Tuning an antibody against a Streptomyces sigma factor

The target is an ECF-subfamily RNA polymerase sigma-70 factor from Streptomyces, possibly just one domain of it. The site is a helical surface with adjoining loops, and the binder is an antibody Fv with a heavy chain (HC) and a light chain (LC). All structures and outcomes here are inferred from a prediction model, not measured.

Target sequence: MHARIRAGDPDAFRELFRDHAQLVYRHAVRTTGDWSAAEDVVSLTFLEAWRLRGKLRDEGASPRPWLMGIAVDDLVREPIR

Starting binder: VH: QVQLVQSGAEVKKPGASVKVSCKASGYTFTDYNISWVRQAPGQGLEWMGVIGYSGRAVYAQKLQGRVTMTTDTSTSTAYMELRSLRSDDTAVYYCARLPHGILDVWGQGTTVTVSS VL: DIQMTQSPSSLSASVGDRVTITCRASEDIDYALSWYQQKPGKAPKLLIYAASYLQTGVPSRFSGSGSGTDFTLTISSLQPEDFATYYCQQFYSLLTFGQGTKLEIK

In silico complex, binder last:
């Protein structure tokens, strides 16, 4: 999974989104209290994950800490237009 | 060298407000969010919230309604204001840079004393 | 909120000892945990991030392990400069700190 994401494999990234987007969404809703803001956080998180894919470490760790760290950043980022 | 430099110590009375500044240097200010953390005397670290360079913030639930965080990108400075001060708000207040949930660079701390 | 509980609250040890400090999360946080060192009168310093990654400039006698709810910071051979308080911090959902572990050198 991690190596495929680093290589920019679109199927690996689709799997990453499918497996983890609901987690990011639930935490974003709990934090913002706003469904629209939470959708923005999810979108920004996976866009940033794509941009940062080359920096995903290879040591067998779950991708969840990486995604949640990005999501914390995205709570205060401007929405996509 | 990445550095966060905070404003000086403050002494306040209950009911007043305090505003602490945090000036960033050595990196592109808009690349990283700033978190605020406080520490009461002899106590542990308490997360207060995070502010983005655009002025959007998320606060710890315990402080919601009493804290406001702001930024000024023209001076690379973040601010934290705490209102309706109580004696248990006496603490050292830190700013820290927050790449992906990790507090990698910290300011020197600002002591705020609230006493009658 | 995710609560972080450290153990022990304090300990004393001699130079050269192996020291172990634990941190327990109230729910599964995967690997989303960092360790900080704070010396009296100073700001905290990042030691370890994502449970086991050593921050640049941190001595190799420091190591971290664990996942899920149970995490450990280990100092393999205690040095005089390691007198400090140690904090864990989760970043799985917002941020919360453990209450700290004070390490005193005998």
């Amino acid at each position: 999974m991690h190596a495929r994401i680093r290589a920019g494999d679109p199927d690996a990234f689709r799997e990453l989104f499918r497996d983890h987007a609901q987690l990011v969404y639930r935490h974003a809703v709990r934090t913002t209290g706003d469904w629209s803001a939470a959708e923005d956080v999810v979108s920004l998180t996976f866009l940033e994950a794509w941009r940062l894919r080359g920096k995903l470490r290879d040591e067998g760790a779950s991708p969840r800490p990486w995604l949640m760290g990005i999501a914390v950043d995205d709570l205060v980022r401007e929405p996509i237009r | 060298q990445v550095q966060l430099v905070q404003s000086g110590a403050e002494v306040k009375k209950p009911g007043a407000s305090v505003k602490v500044s945090c000036k960033a240097s050595g990196y592109t200010f808009t690349d990283y969010n700033i978190s605020w953390v406080r520490q009461a005397p002899g106590q542990g670290l308490e997360w207060m919230g995070v502010i983005g360079y655009s002025g959007r913030a998320v606060y710890a639930q315990k402080l919601q309604g009493r804290v406001t965080m702001t930024t000024d990108t023209s001076t690379s400075t973040a601010y934290m204001e705490l209102r309706s001060l109580r004696s248990d708000d006496t603490a050292v207040y830190y700013c820290a840079r927050l790449p992906h949930g990790i507090l990698d660079v910290w300011g020197q701390g600002t002591t705020v004393t609230v006493s009658s | 909120d995710i609560q972080m509980t450290q153990s022990p609250s304090s300990l004393s040890a001699s130079v050269g000892d192996r020291v172990t400090i634990t941190c327990r999360a109230s729910e599964d946080i995967d690997y989303a945990l960092s360790w900080y060192q704070q010396k009296p009168g100073k700001a905290p310093k990042l030691l370890i991030y994502a449970a086991s990654y050593l921050q640049t400039g941190v001595p190799s006698r420091f190591s971290g392990s664990g996942s899920g709810t149970d995490f450990t910071l280990t100092i393999s051979s205690l040095q005089p400069e390691d007198f400090a308080t140690y904090y864990c911090q989760q970043f799985y959902s917002l941020l919360t700190f453990g209450q700290g572990t004070k390490l005193e050198i005998k």

Numbering runs sequentially along each chain rather than following an antibody scheme. Binder residues are marked HC or LC, and unmarked residues belong to the target. Initially, the heavy chain mainly covers the stretch from G69 to E78, while the light chain meets H27, T31 and the stretch from R57 to M68. Each candidate is built on the best design so far, the current lead, and compared with it.

The first candidate is LC Y31E + S93L. In CDR-L1, LC Y31 rests against A61 and S62, and in CDR-L3, LC S93 hydrogen bonds to H27. Carrying both substitutions, the binder is predicted to interact more strongly with the target, and this becomes the current lead. LC E31 touches P65, LC L93 lies against R30 and T31, and LC E27 gains a salt bridge to R30, although HC V58 leaves T31. Leucine may suit the nonpolar parts of R30 and T31, but neither substitution can be credited alone.

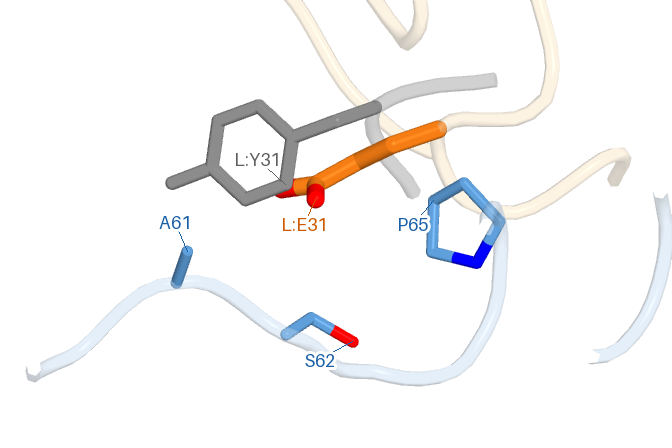
LC Y31E near target A61, S62 and P65, with the old side chain gray, the new one orange and target residues blue. Only one of the repeated predictions is pictured each time, with dashes for its possible hydrogen bonds; the description keeps to bonds found in a majority of the models.

Next is LC D30Q + E31D. LC D30 now forms a salt bridge with R64, and its neighbor LC E31 touches P65. The model predicts impaired binding, so the pair is dropped. LC D31 still reaches P65, while LC Q30 offers R64 only a neutral hydrogen bond and packing. Losing the charge pair is a plausible cause, though the two changes are not separated.

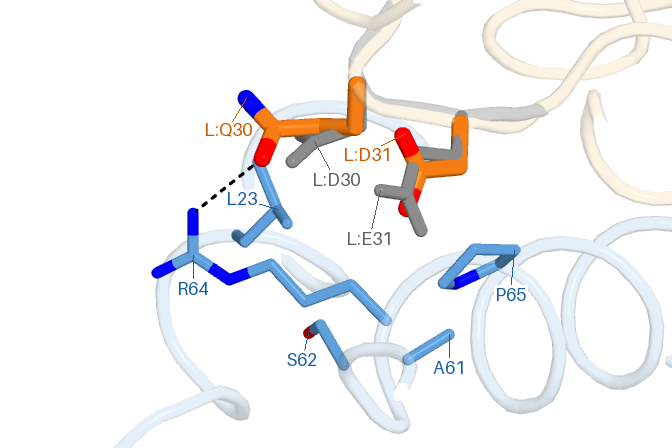
LC D30Q + E31D with target S62, R64 and P65.

LC Y92D replaces a CDR-L3 tyrosine lying against L23, H27 and M68. Given this substitution, the binder is predicted to bind better, and it becomes the current lead. LC D92 hydrogen bonds to H27 and forms a salt bridge with R64, which also gains a salt bridge and a backbone hydrogen bond from LC D28. Acidic groups gathered around this arginine appear to be worth more than the ring's packing.

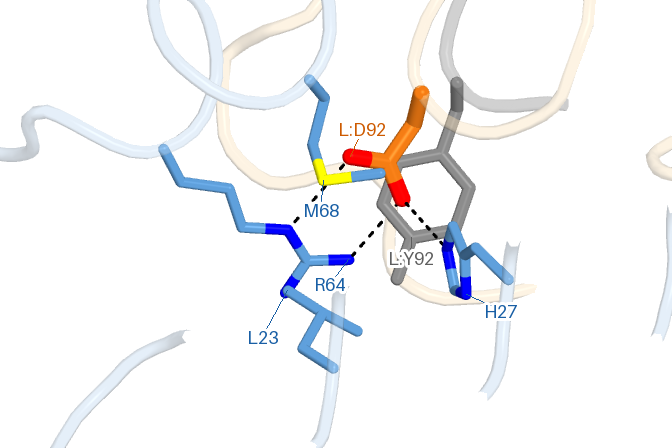
LC Y92D with target L23, H27, R64 and M68.

LC F91Y adds a hydroxyl to the adjacent ring, which sits on P65 and G69. The predicted interaction matches that of the current lead, which stays. Tyrosine keeps P65, loses G69 and finds no hydrogen-bond partner on the target, so the hydroxyl seems to add nothing.

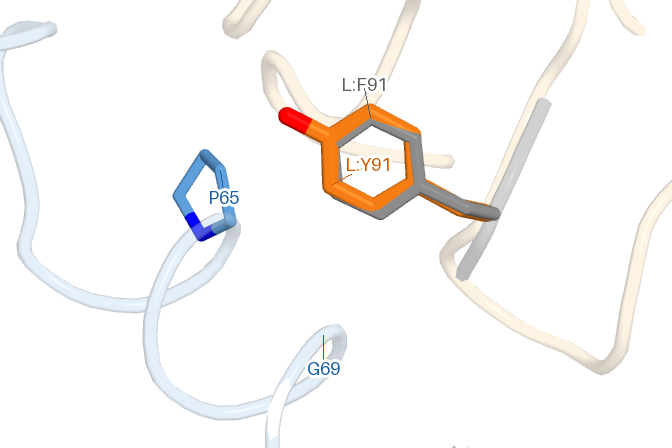
LC F91Y with target P65 and G69.

LC D30T changes an aspartate that, in this lead, hydrogen bonds to S62 and lies against R64. Modelled binding is impaired, and the candidate is set aside. Threonine touches R64 and P65 but misses the bond to S62, and the salt bridge from LC D28 to R64 disappears. The aspartate probably helps hold the surrounding polar network together.

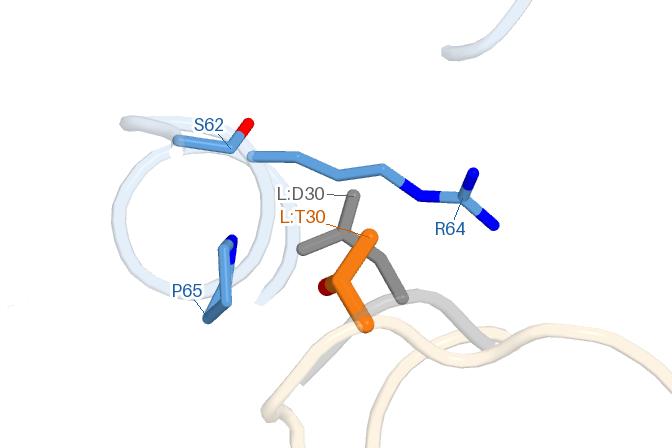
LC D30T with target S62, R64 and P65.

LC D92S alters the residue linking H27 and R64. With serine here, the binder is expected to bind worse, so aspartate stays. Serine still hydrogen bonds to H27, but the salt bridge is gone. LC D28 also loses its bonds to R64, and LC D30 trades S62 for a salt bridge with that arginine. Since both tyrosine and serine fare worse than aspartate in the predictions, negative charge seems to matter more than small size or bonding to H27.

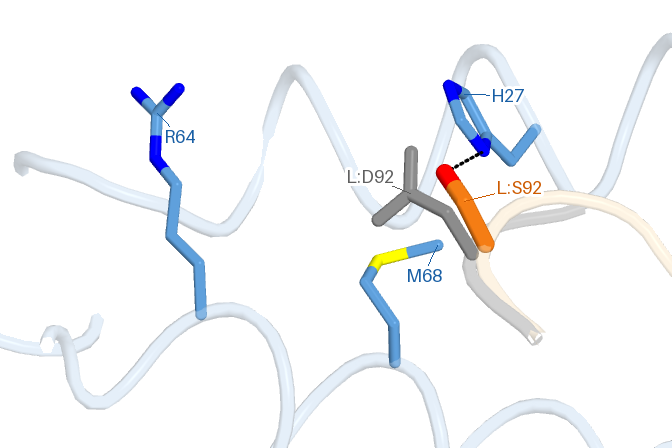
LC D92S with target H27, R64 and M68.

LC L95V shortens a CDR-L3 leucine that only grazes V72. The computed interaction is about as strong as before, and the lead is unchanged. Valine makes no consistent target contact, which suggests the original one contributes little.

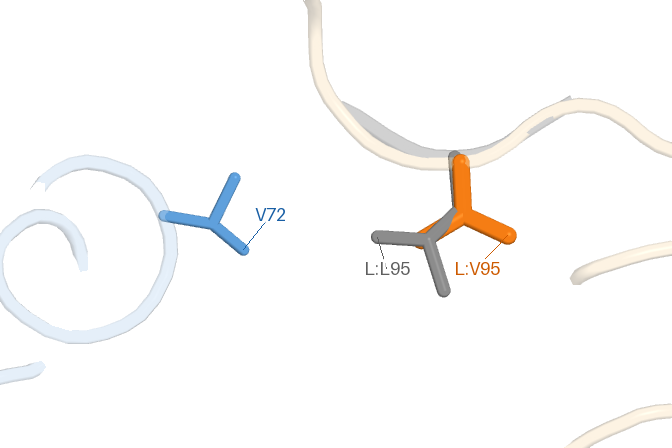
LC L95V with target V72.

In CDR-L2, LC Y53L replaces a tyrosine that lies along E59 and G60 and hydrogen bonds to the G60 backbone. The model predicts essentially unaltered binding, and tyrosine is retained. Leucine keeps only the contact with E59. A hydrogen bond to a loop may be worth little when water can take its place.

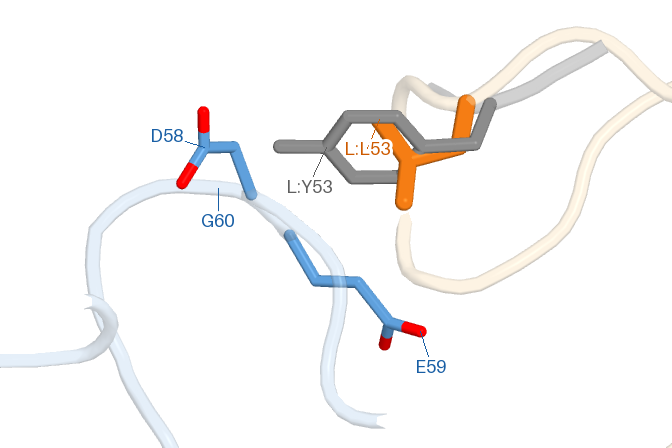
LC Y53L with target D58, E59 and G60.

LC E31K reverses the charge of a residue that now just brushes G60, A61, S62 and P65. The binder is expected to bind no differently, so the lead stands. Lysine skims A61 and P65, LC D30 picks up P65, and LC Y53 loses its bond to G60. Unlike LC D92, this acidic residue has no salt bridge to the target to lose, which may explain the tolerance.

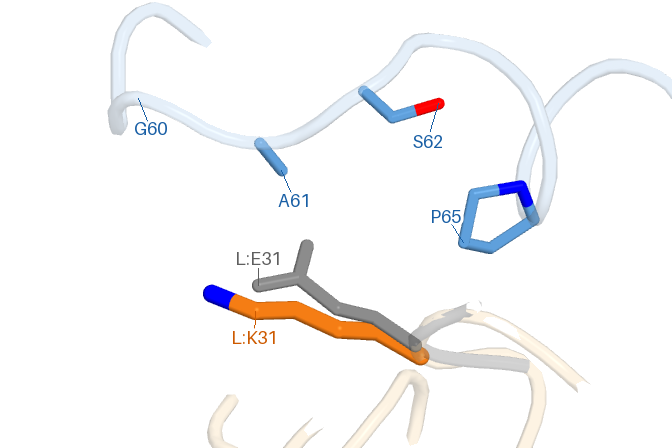
LC E31K with target G60, A61, S62 and P65.

HC N33S, in CDR-H1, replaces an asparagine that touches V76 and hydrogen bonds to both the backbone and side chain of D73. The predicted interaction is comparable to the current lead's, and the substitution is not kept. Serine hardly reaches either residue. The contacts do not explain why this costs so little.

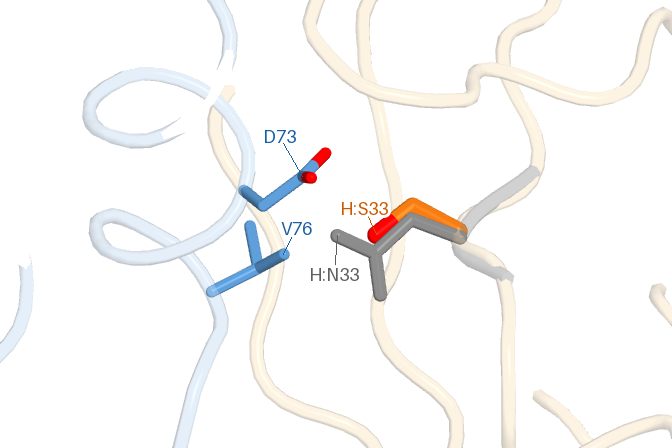
HC N33S with target D73 and V76.

LC D30Y + L94Q changes the aspartate beside S62 and R64 together with a CDR-L3 leucine resting on T31. The prediction is for impaired binding, and both are discarded. LC Y30 lies against R64 and P65, while LC Q94 makes only glancing contacts. The salt bridge from LC D28 to R64 and the hydrogen bond from LC D92 to H27 are lost, as is the contact of HC H100 with I70. The result fits the other replacements of LC D30, but removing the leucine may contribute too.

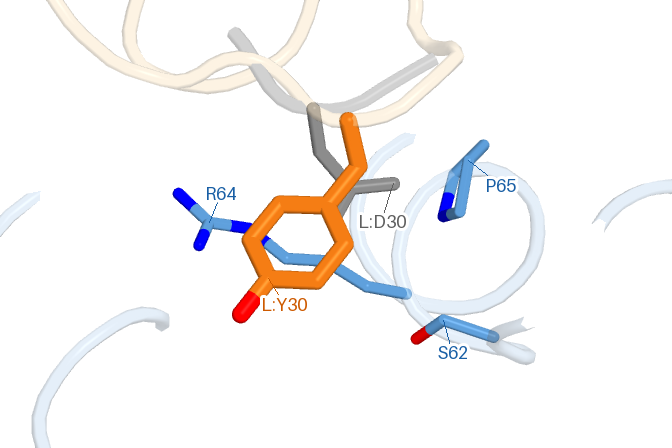
LC D30Y with target S62, R64 and P65.

HC R56A trims a CDR-H2 arginine lying across V76 and P79. With alanine, the binder is expected to bind about as well, and the lead stays. Alanine still touches V76, so the longer reach to P79 appears dispensable.

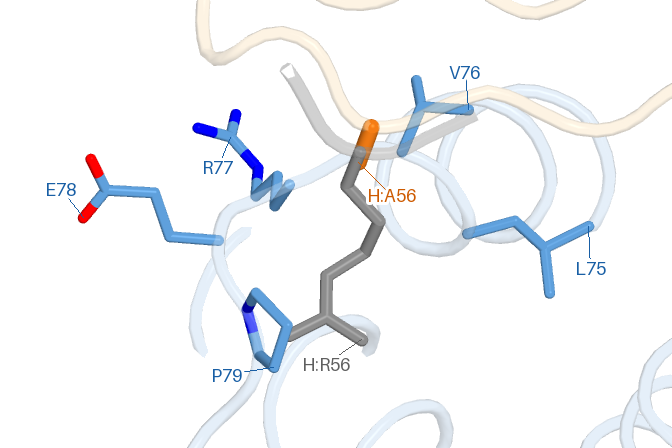
HC R56A with target V76 and P79 and their neighbors.

HC A57T enlarges the next residue, which is only marginally in contact with V76. The modelled interaction matches that of the current lead, so alanine remains. Threonine is just as marginal, presumably because this position offers little access to the target.

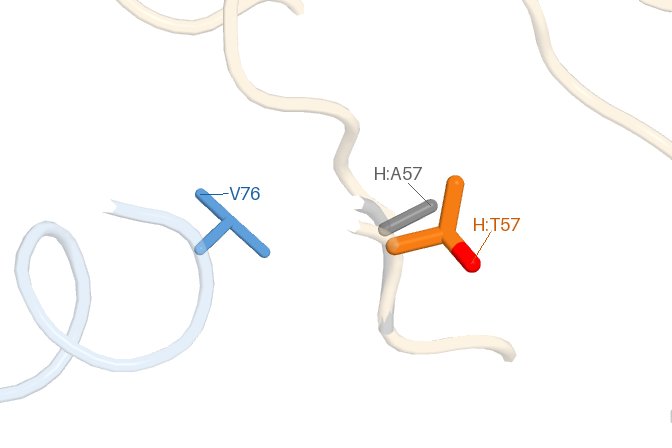
HC A57T with target V76.

HC V58K replaces a CDR-H2 valine that now rests on V76. The model predicts improved binding, making this the current lead. Lysine hydrogen bonds to the backbone of T31, and LC L93 gains contact with the same residue. The long side chain probably helps by bringing its amine to a backbone carbonyl that valine cannot bond with.

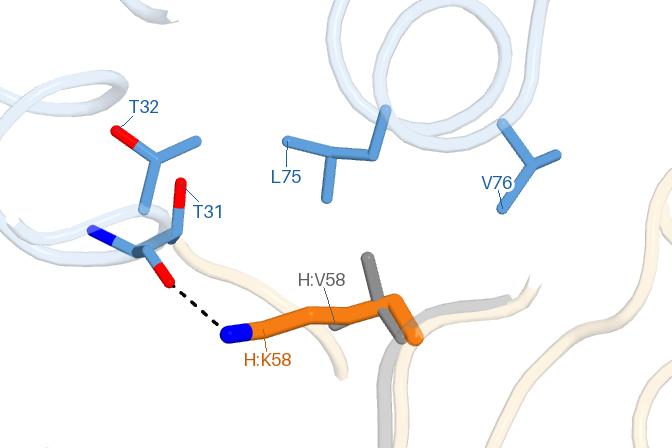
HC V58K with target T31, T32, L75 and V76.

LC F91Y is now tried on this lead, where the phenylalanine still covers P65 and G69. The binder is predicted to bind no differently, and phenylalanine is kept. Tyrosine again holds only P65. LC E31 and LC Y53 gain backbone hydrogen bonds to A61 and D58 respectively, showing that extra bonds need not bring a predicted gain.

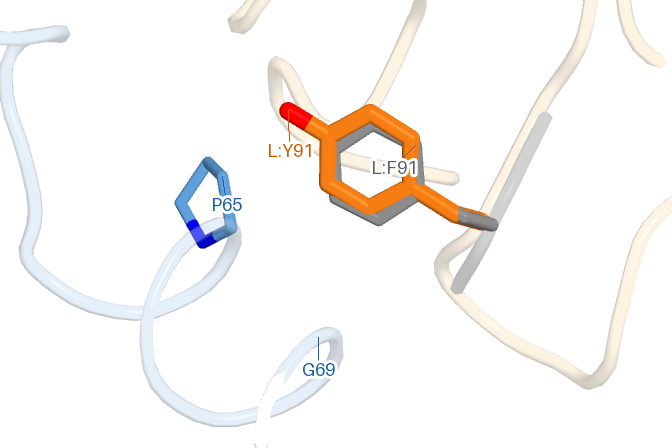
LC F91Y with target P65 and G69.

HC S54R + LC F91Y combines that ring substitution with a change to a CDR-H2 serine touching E78. The computed interaction is about equal to the current lead's, and the pair is not adopted. LC Y91 behaves as before. HC R54 lies against E78 without forming the salt bridge that their charges might suggest.

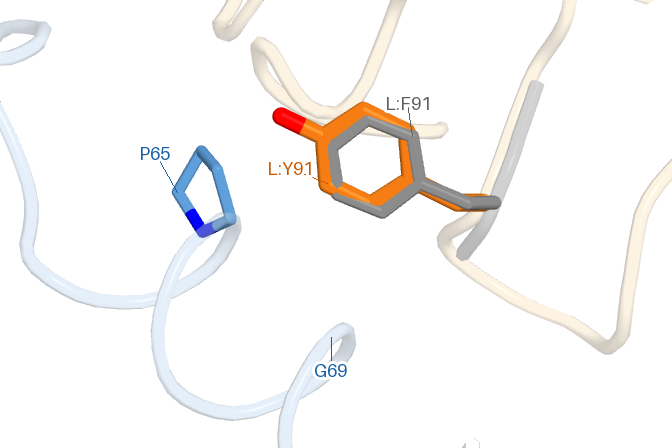
LC F91Y with target P65 and G69.

HC S54R alone tests the same replacement of the serine beside E78. Modelled binding is essentially unaltered, so the lead holds. Arginine only grazes E78, while HC K58 picks up a contact with L75. Opposite charges seem to offer little here unless they actually pair.

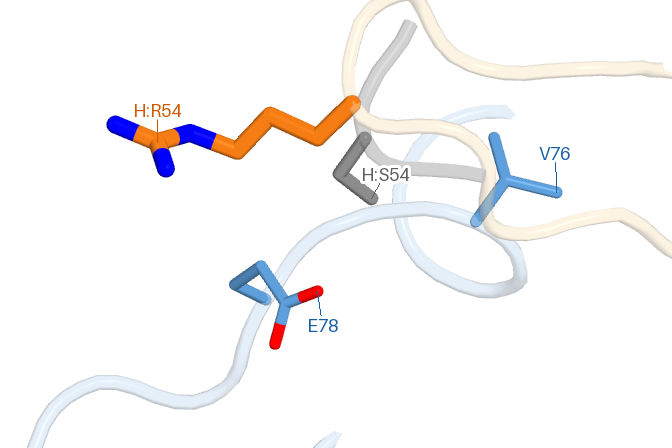
HC S54R with target V76 and E78.

The best design overall carries HC V58K and LC Y31E + Y92D + S93L. It is predicted to bind far better than the starting binder, with a confidently modelled interface.

Final binder: VH: QVQLVQSGAEVKKPGASVKVSCKASGYTFTDYNISWVRQAPGQGLEWMGVIGYSGRAKYAQKLQGRVTMTTDTSTSTAYMELRSLRSDDTAVYYCARLPHGILDVWGQGTTVTVSS VL: DIQMTQSPSSLSASVGDRVTITCRASEDIDEALSWYQQKPGKAPKLLIYAASYLQTGVPSRFSGSGSGTDFTLTISSLQPEDFATYYCQQFDLLLTFGQGTKLEIK

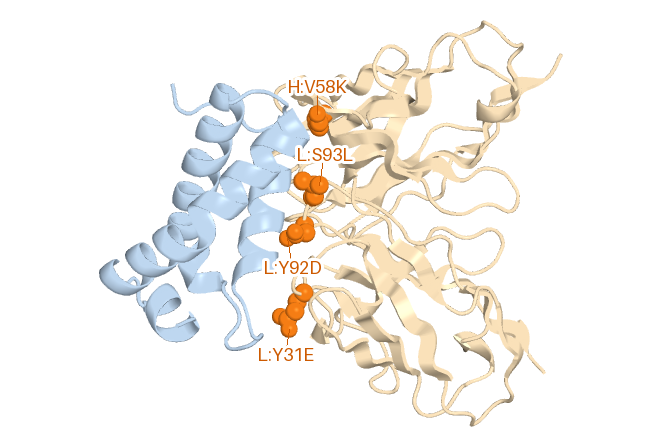
The final complex, with the target pale blue, the binder pale orange and side chains that differ from the start shown as orange spheres.

The predictions most clearly favor acidic side chains around R64. LC D92 bridges R64 and H27, LC D28 also pairs with R64, and LC D30 bonds to nearby S62. Every candidate that replaces LC D30 or LC D92 is predicted to bind worse, so neutral residues there are best avoided, even ones that hydrogen bond or add packing.

Around R30 and T31, the predictions favor a lysine at HC 58 that reaches the target backbone. The best design also has leucines at LC 93 and LC 94 and a salt bridge from LC E27, though their separate contributions are unknown. Either phenylalanine or tyrosine at LC 91 serves to cover P65. HC H100 on G69, I70 and D73, and HC V50 on V76, are present in both the starting and final interfaces but remain untested. The substitutions tried at LC 53 and 95 and HC 33, 54, 56 and 57, along with the charge reversal at LC 31, make little predicted difference, so the model gives more reason to protect the network around R64 than to add contacts at those positions.